Student: The target is a metal-sensitive transcriptional repressor from Chloroflexota, and the sequence may be one domain of it.
Target sequence: MSTGVRPLAPERRDEVLRRLRRIEGQVRGIQRMVAEGRDCRDIVHQIAAIRQALASANSVVLECYAQHCLNDAENCRAETINELIELFKDAC
Starting binder, the first baseline: GQLSFVDFIEDEEIRDFVRREATELLRRAKNEREKRRGFVEFLLKALSLAIDNNFSYSRKKILKDAVVRVSDAVFSQ

Structure prediction before any mutation:
């Protein structure tokens, strides 16, 4: 069986895209703050907000990966579990 | 036992979720394959809980710590 593609379900795909578009706007906002010479404390706080937003978006993608693991006829192998645990540690 | 940490989870919704789902996981999983599958089911439900309820950063951290401890309990037996 020649499958290796694990796409997001339509609803989750749209959610990830929406989150990524918001993050893109936040990054552009930081670019303007830097160019305008805004206080670096304000910029640090905005970067922190982006990091949290990325972690949130990644959680949705990780949910998809976990779902595909359950749906695969080969099921969850030991190396997949270790990878999921490590990805979960990084995403949250 | 292995799940004694659950009593100390300060978030009631997360505590109830973990107590219910991790207890069932440990009860049902009889071999390594069942442990792996059961843990992925647990992880999926935890992720869905956080996503569907729009958990704050602090609540995600509480859930993350709990999930890691559940993984330790499941795979250390």
């Amino acid at each position: 069986m020649s499958t290796g593609v694990r796409p997001l379900a339509p609803e989750r795909r749209d959610e990830v895209l929406r989150r990524l578009r918001r993050i893109e706007g936040q990054v552009r906002g930081i670019q303007r703050m830097v160019a305008e010479g805004r206080d670096c404390r304000d910029i640090v706080h905005q970067i922190a907000a982006i990091r949290q937003a990325l972690a949130s978006a990644n959680s949705v993608v990780l949910e998809c990966y976990a779902q595909h693991c359950l749906n695969d006829a080969e099921n969850c192998r030991a190396e997949t579990i270790n990878e999921l645990i490590e990805l979960f540690k990084d995403a949250c | 036992g292995q799940l004694s940490f659950v009593d100390f989870i300060e978030d009631e919704e997360i505590r109830d979720f973990v107590r219910r789902e991790a207890t069932e996981l440990l009860r049902r999983a009889k071999n390594e394959r069942e442990k792996r599958r059961g843990f992925v089911e647990f992880l999926l439900k935890a992720l869905s809980l956080a996503i569907d309820n729009n958990f704050s950063y602090s609540r995600k951290k509480i859930l993350k710590d709990a999930v890691v401890r559940v993984s330790d309990a499941v795979f250390s037996q």
Everything here is a computer prediction: structures and outcomes alike come from a model's own judgment of the interface, and none of it is measured.

The first variant carries R36Q, R37L and L44Y on the binder's helix 3, and K60I on helix 4. In the baseline, R36 hydrogen-bonds to the backbone of the target's C76 and packs on R77, A78 and I81. R37 bonds to the backbone of L70, L44 packs on E63, A66, Q67 and L70, and K60 bonds to S56. What happens?

Tutor: The set is computed to be strongly unfavorable, so the baseline stays. The model finds no settled placement for this variant, so there are no new contacts to read. Three hydrogen-bonding side chains change at once, which may matter, but no single mutation can be blamed.

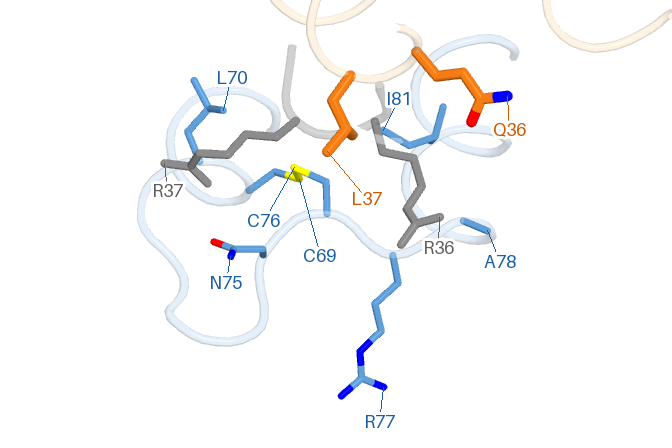
R36Q and R37L, drawn on the earlier pose near the target's L70, C76, R77 and I81 (old side chains gray, new orange, target blue). Only one of the repeated predictions is pictured each time, with dashes for its possible hydrogen bonds; the discussion ignores those that don't recur across predictions.

Student: Next, from the same baseline: R36M and I51L on helix 3, V67H and F75M on helix 4. I51 packs on the target's V60 and E63, V67 on F88, and F75 on I81.

Tutor: A large predicted loss, and the baseline is kept. Again the model gives no reliable pose. V67H puts a polar ring where a greasy side chain met F88, a plausible cost, though the other three mutations are mixed in with it.

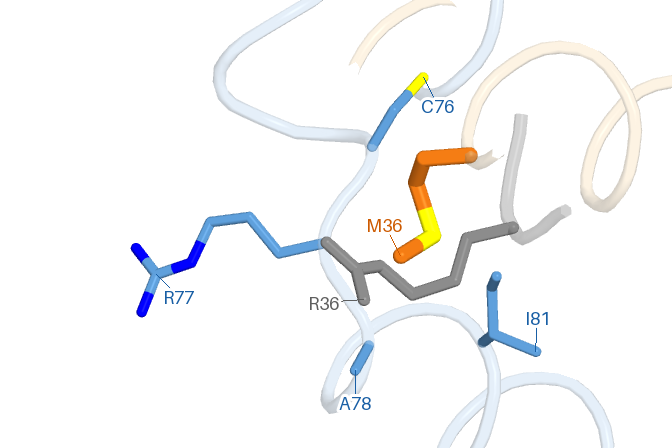
R36M beside the target's C76, R77, A78 and I81.

Student: Now a single mutation, F39K. F39 is on helix 3 and packs on the target's I85. Does lysine work there?

Tutor: It is computed to be unfavorable, a plain loss rather than a severe one, and F39 stays. The pose is unreliable, but this mutation stands alone, so the loss belongs to it. The likely reason is that a charged side chain replaces an aromatic one against greasy isoleucine.

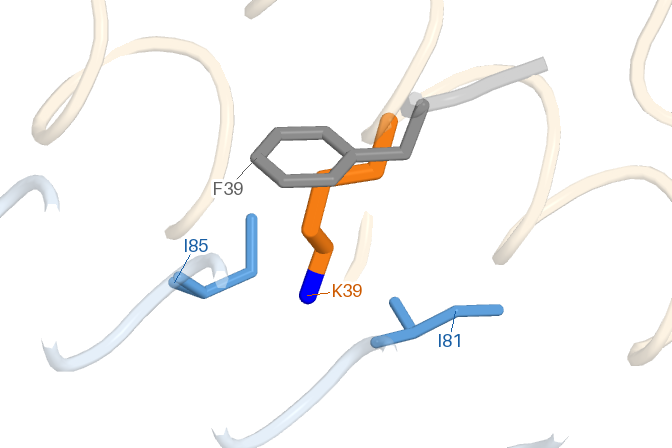
F39K near the target's I81 and I85.

Student: The next variant combines R36V, F39W and V40N on helix 3 with K64F on helix 4. V40 packs on the target's A66, C69 and L70, while K64 packs on F88, K89 and C92.

Tutor: The prediction is a severe loss, and the baseline doesn't change. No dependable contacts emerge. V40N is one suspect, since it sets a polar amide against L70, but the variant can't separate it from the rest.

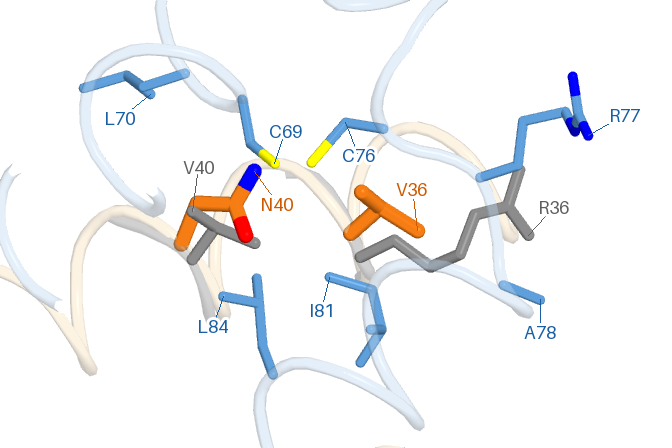
V40N and R36V near the target's L70, C76, R77, I81 and L84.

Student: What about F39H and I51V on helix 3, with K64L and S71T on helix 4? S71 only grazes the target's I85; the other three have the contacts already described.

Tutor: Together they are computed to be highly unfavorable, and the baseline carries on. With no trustworthy pose, the contacts don't explain the result. F39H does swap a greasy ring for a more polar one, which may contribute.

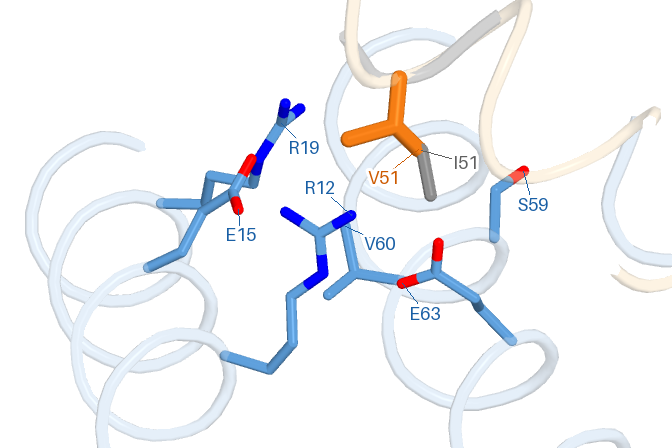
I51V, drawn on the earlier pose, near the target's S59, V60 and E63.

Student: Then R36Y alone. The arginine on helix 3 bonds to the backbone of C76 and lies against R77, A78 and I81.

Tutor: This one is a predicted gain, and Y36 joins the baseline. The tyrosine packs on C76, R77, A78 and I81 and bonds to the backbone of A78. Elsewhere, the binder's R37 and S48 lose their hydrogen bonds, while L43 and L47 pick up packing. A likely reason is charge: arginine sits beside the target's own R77, and tyrosine removes that repulsion while adding an aromatic ring.

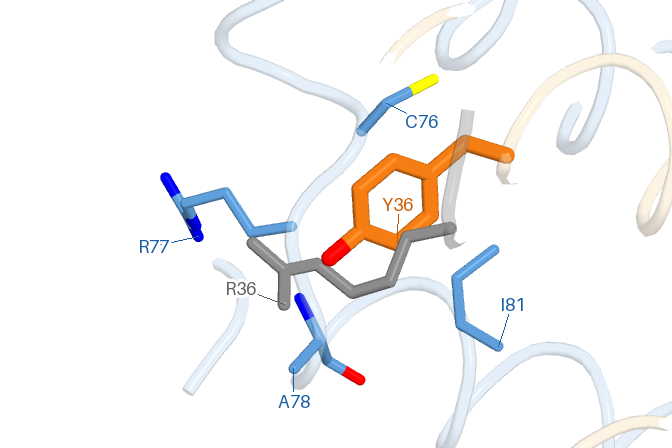
R36Y against the target's C76, R77, A78 and I81.

Student: On the new baseline, F39Y and I51V on helix 3 come with L63D and V67Q on helix 4. F39 now packs on the target's I81 and I85. I51 packs on A55, and its backbone bonds to Q52. L63 and V67 both pack on F88.

Tutor: A large loss is predicted, so Y36 remains the latest change kept. The pose isn't reliable. L63D and V67Q both bring polarity to F88, an aromatic residue, which probably hurts, but their shares can't be separated.

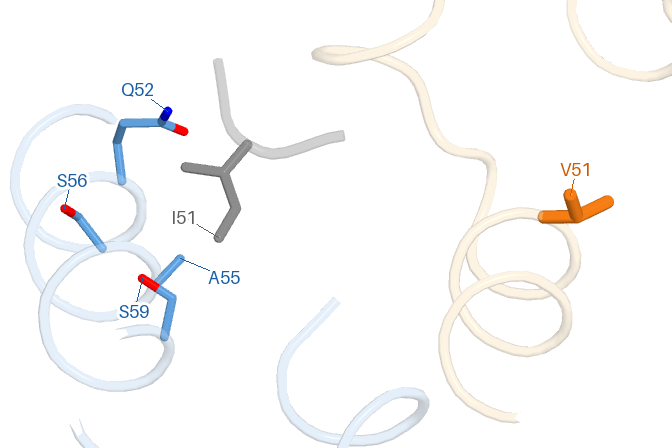
I51V, drawn on the earlier pose, near the target's Q52, A55, S56 and S59.

Student: Next come L47Q on helix 3 and K60M, K64L and V67M on helix 4. L47 packs on the target's S59, L62, F88, A91 and C92. K60 packs on C92, and K64 bonds to the backbone of K89.

Tutor: That variant is computed to be far less favorable, and the baseline holds. No clear placement appears. L47Q puts a polar group into a largely greasy patch, a reasonable suspect among four.

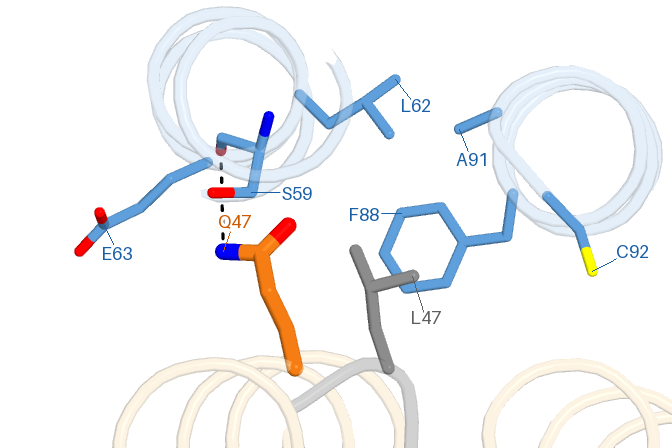
L47Q near the target's L62, E63, F88 and C92.

Student: L44I is tested by itself. L44, on helix 3, packs on the target's E63 and A66. Surely leucine and isoleucine are interchangeable?

Tutor: Not here: it is a plain predicted loss, and L44 stays. I44 only brushes E63 and no longer reaches A66. The two side chains are equally greasy, so the difference is probably shape, as isoleucine branches closer to the backbone.

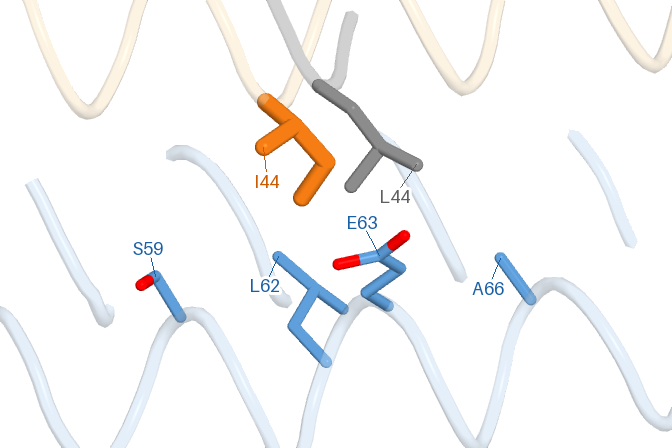
L44I near the target's E63 and A66.

Student: Does L44I fare differently with F39M, also on helix 3, and V68I on helix 4? V68 lightly touches the target's I85 and K89.

Tutor: The trio is computed to be very unfavorable, and the baseline is unchanged. I44 now packs on A66, Q67 and L70, and I68 on K89, but M39 makes only slight contact with I81 and I85. Losing the aromatic ring at 39 may be part of the cost. L43, A46 and L47 also lose packing.

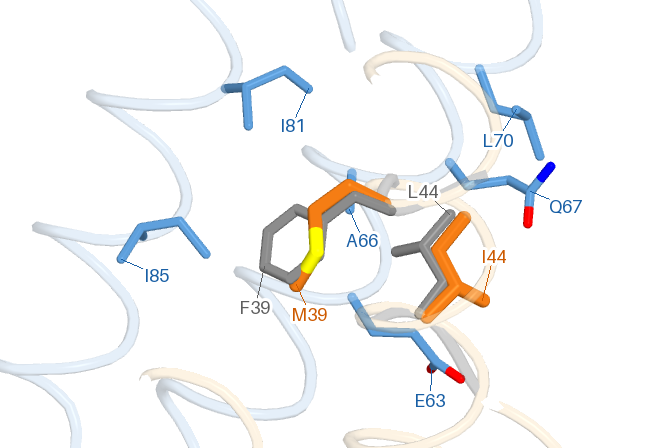
L44I and F39M near the target's A66, L70, I81 and I85, with the old binder laid onto the new pose.

Student: The next variant has R37K and V40L on helix 3 and N54D in the loop after it. R37 packs on the target's L70, V40 on A66 and L70, and N54 just grazes Q52.

Tutor: Another severe predicted loss, with nothing carried forward. R37K keeps the charge and V40L stays greasy, so simple chemistry doesn't explain it, and there is no reliable pose to consult.

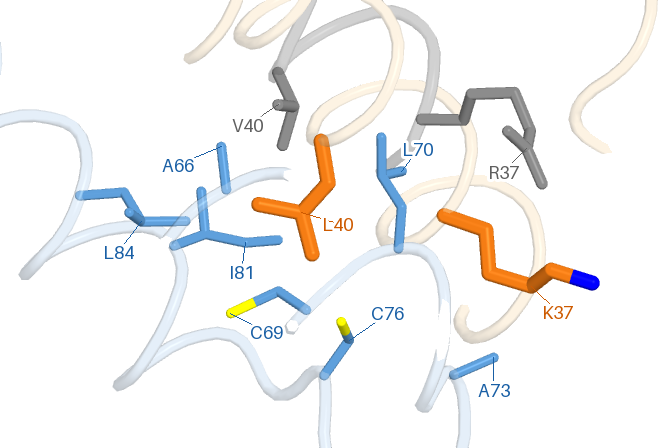
V40L and R37K near the target's A66, L70, C76 and L84.

Student: And V40M on helix 3 with K60V and V67M on helix 4? These positions meet A66 and L70, C92, and F88 of the target, respectively.

Tutor: They are computed to be strongly unfavorable together, so the baseline survives. The model settles on no pose. K60V removes a charge and the other two stay greasy, but the contacts don't say which mutation matters.

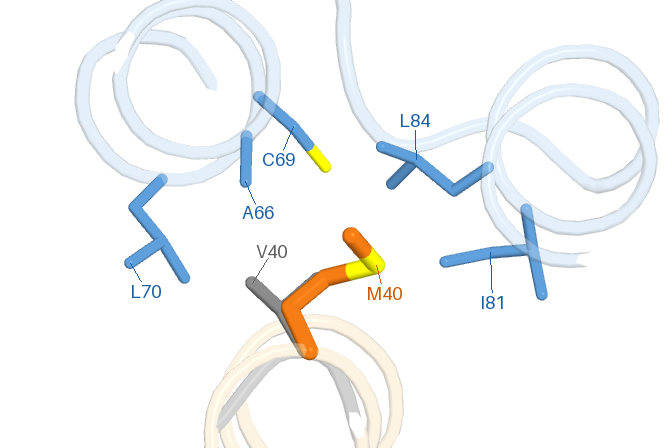
V40M, drawn on the earlier pose, near the target's A66, L70, I81 and L84.

Student: Now V40I and L44I on helix 3 with K64L and V68I on helix 4. K64 bonds to the backbone of K89 and packs on K89 and C92; the others touch the target as before.

Tutor: A predicted gain, and all four enter the baseline. I40 packs on L70, I81 and L84; I44 on A66, Q67 and L70; L64 on F88, K89 and C92; and I68 on I85. R37 and S48 regain their bonds to the backbone of L70 and to E63. The likely reason is more greasy surface against greasy target residues. L44I is a loss alone, so its value seems to depend on its partners.

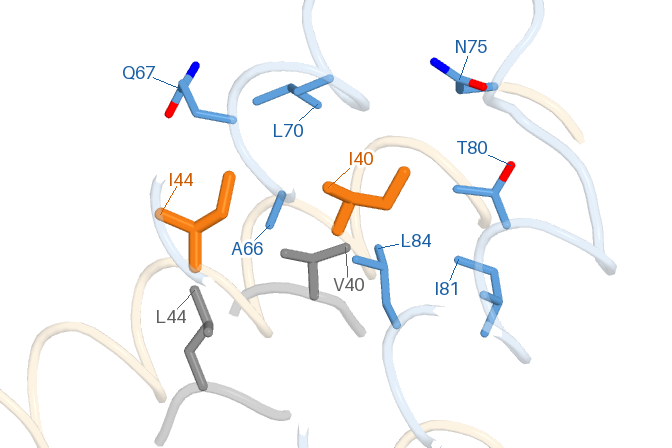
V40I and L44I near the target's A66, L70, I81 and L84.

Student: L47E comes alone on this baseline. L47, on helix 3, now packs on the target's L62, E63 and F88.

Tutor: It is a large predicted loss, and L47 stays. The pose is lost, but only this mutation can be responsible. Glutamate probably suffers twice, bringing charge to greasy L62 and F88 and repelling the target's E63.

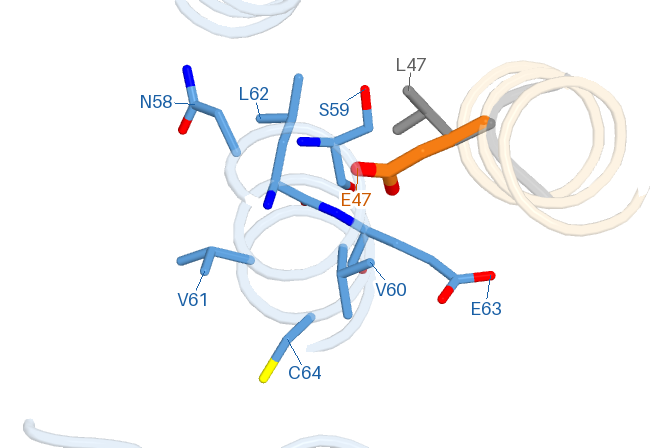
L47E, drawn on the earlier pose, near the target's S59, L62 and E63.

Student: What of R37M on helix 3 with Y57N, K60I and L64I on helix 4? R37 bonds to the backbone of L70 and packs on L70 and C76. Y57 packs on C92, K60 bonds to the backbone of A91, and L64 packs on F88, K89 and C92.

Tutor: The combination is computed to be deeply unfavorable, and the baseline stands. R37M and K60I both remove side chains that hydrogen-bond to the target, a possible cause, but there is no dependable pose to confirm it.

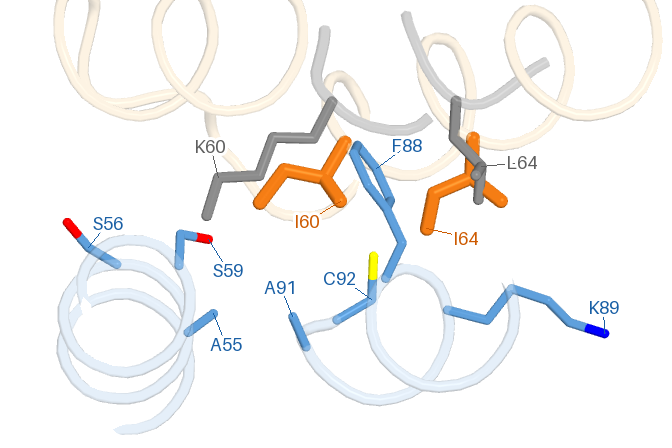
L64I and K60I near the target's F88, K89, A91 and C92.

Student: Next, three on helix 4: D65S, S71A and F75L. D65 has no steady contact with the target, S71 grazes I81 and I85, and F75 packs on I81.

Tutor: The model predicts a gain, and all three are carried forward. A71 packs on I85, L75 reaches A78 as well as I81, and V67 gains packing on F88, though I40 loses I81. Swapping polar serine for greasy alanine beside I85 likely helps, but the gain belongs to the set.

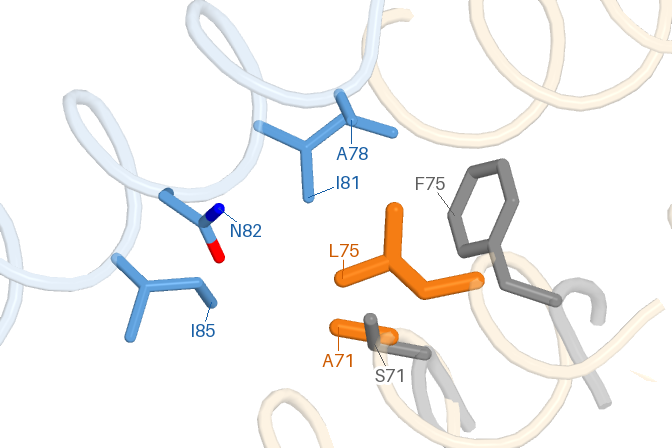
F75L and S71A near the target's A78, I81 and I85.

Student: From there, F39L and I51S on helix 3 join K60V and V67Y on helix 4. I51 packs on the target's S59, V60 and E63; F39 on I81 and I85; K60 on C92; V67 on F88.

Tutor: This is a heavy predicted loss, and the baseline is retained. L39 keeps I81 but loses I85, S51 loses E63, V60 shifts to F88, and Y67 moves from F88 to I85. Smaller side chains at 39 and 51 probably leave less greasy contact, though all four changed together.

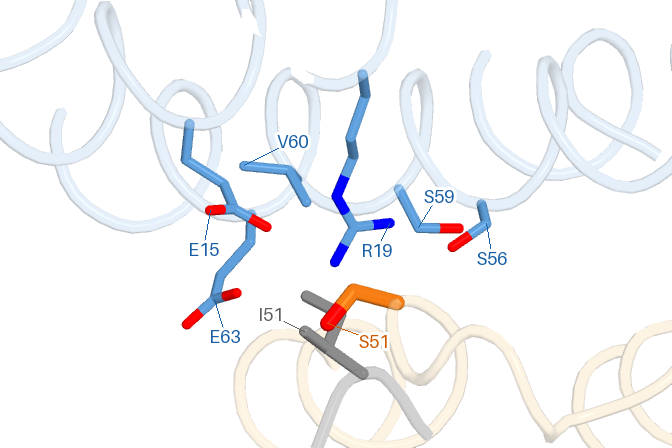
I51S near the target's R19, S56, S59, V60 and E63.

Student: Y36V revisits helix 3 on its own. Y36 packs on the target's C76, R77, A78 and I81.

Tutor: The prediction is essentially neutral, so Y36 is kept. V36 still packs on C76, R77 and I81 but gives up A78, as does L75. Valine, like tyrosine, puts no charge beside R77, which may be why so little changes.

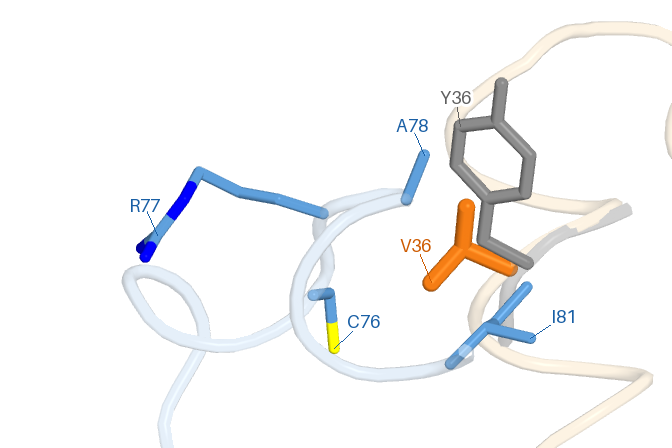
Y36V near the target's C76, R77, A78 and I81.

Student: And R37I and F39A on helix 3 with V67I and I68K on helix 4? I68 packs on the target's I85; the other contacts are as before.

Tutor: They are computed to be far worse than the baseline, which stays put. No pose can be trusted. F39A discards an aromatic ring and I68K brings charge to I85, either of which could hurt.

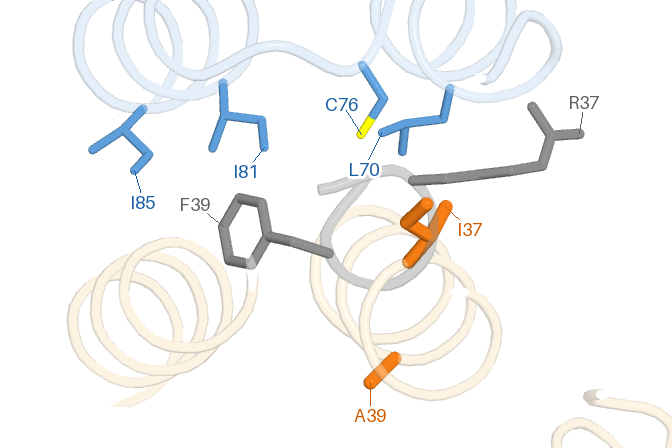
R37I and F39A near the target's L70, C76, I81 and I85.

Student: So which design finishes as the overall best?

Tutor: The one with R36Y, then V40I, L44I, K64L and V68I, then D65S, S71A and F75L. Its predicted improvement over the start is large.
Final binder: GQLSFVDFIEDEEIRDFVRREATELLRRAKNEREKYRGFIEFLIKALSLAIDNNFSYSRKKILLSAVIRVADAVLSQ

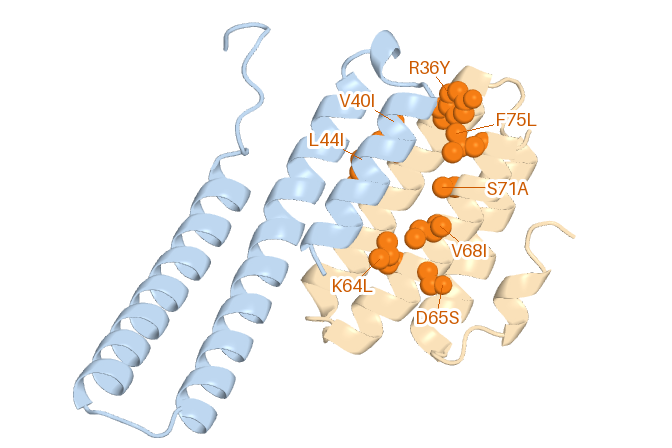
The whole final complex, target pale blue and binder pale orange, with side chains that differ from the start as orange spheres.

Student: What does this target want from a binder?

Tutor: The predictions favor two helices with greasy side chains facing the target. Position 36 suits an uncharged side chain beside R77, with tyrosine and valine about equal. Position 39 favors phenylalanine against I81 and I85: lysine loses by itself, and every other replacement sits in a losing mix. Position 47 wants leucine near L62 and F88; glutamate there is a clear thing to avoid.

Isoleucine at 40, 44 and 68 with leucine at 64 works as a set, but isoleucine at 44 alone does not. Alanine at 71 and leucine at 75 suit I85, A78 and I81, though they arrived together with D65S.

R37, I51, K60 and V67 are best left alone, more cautiously: every change tried there loses, but always in company. R37 and K60 show that some polar contacts, here to the backbones of L70 and A91, can sit at the edge of a greasy interface.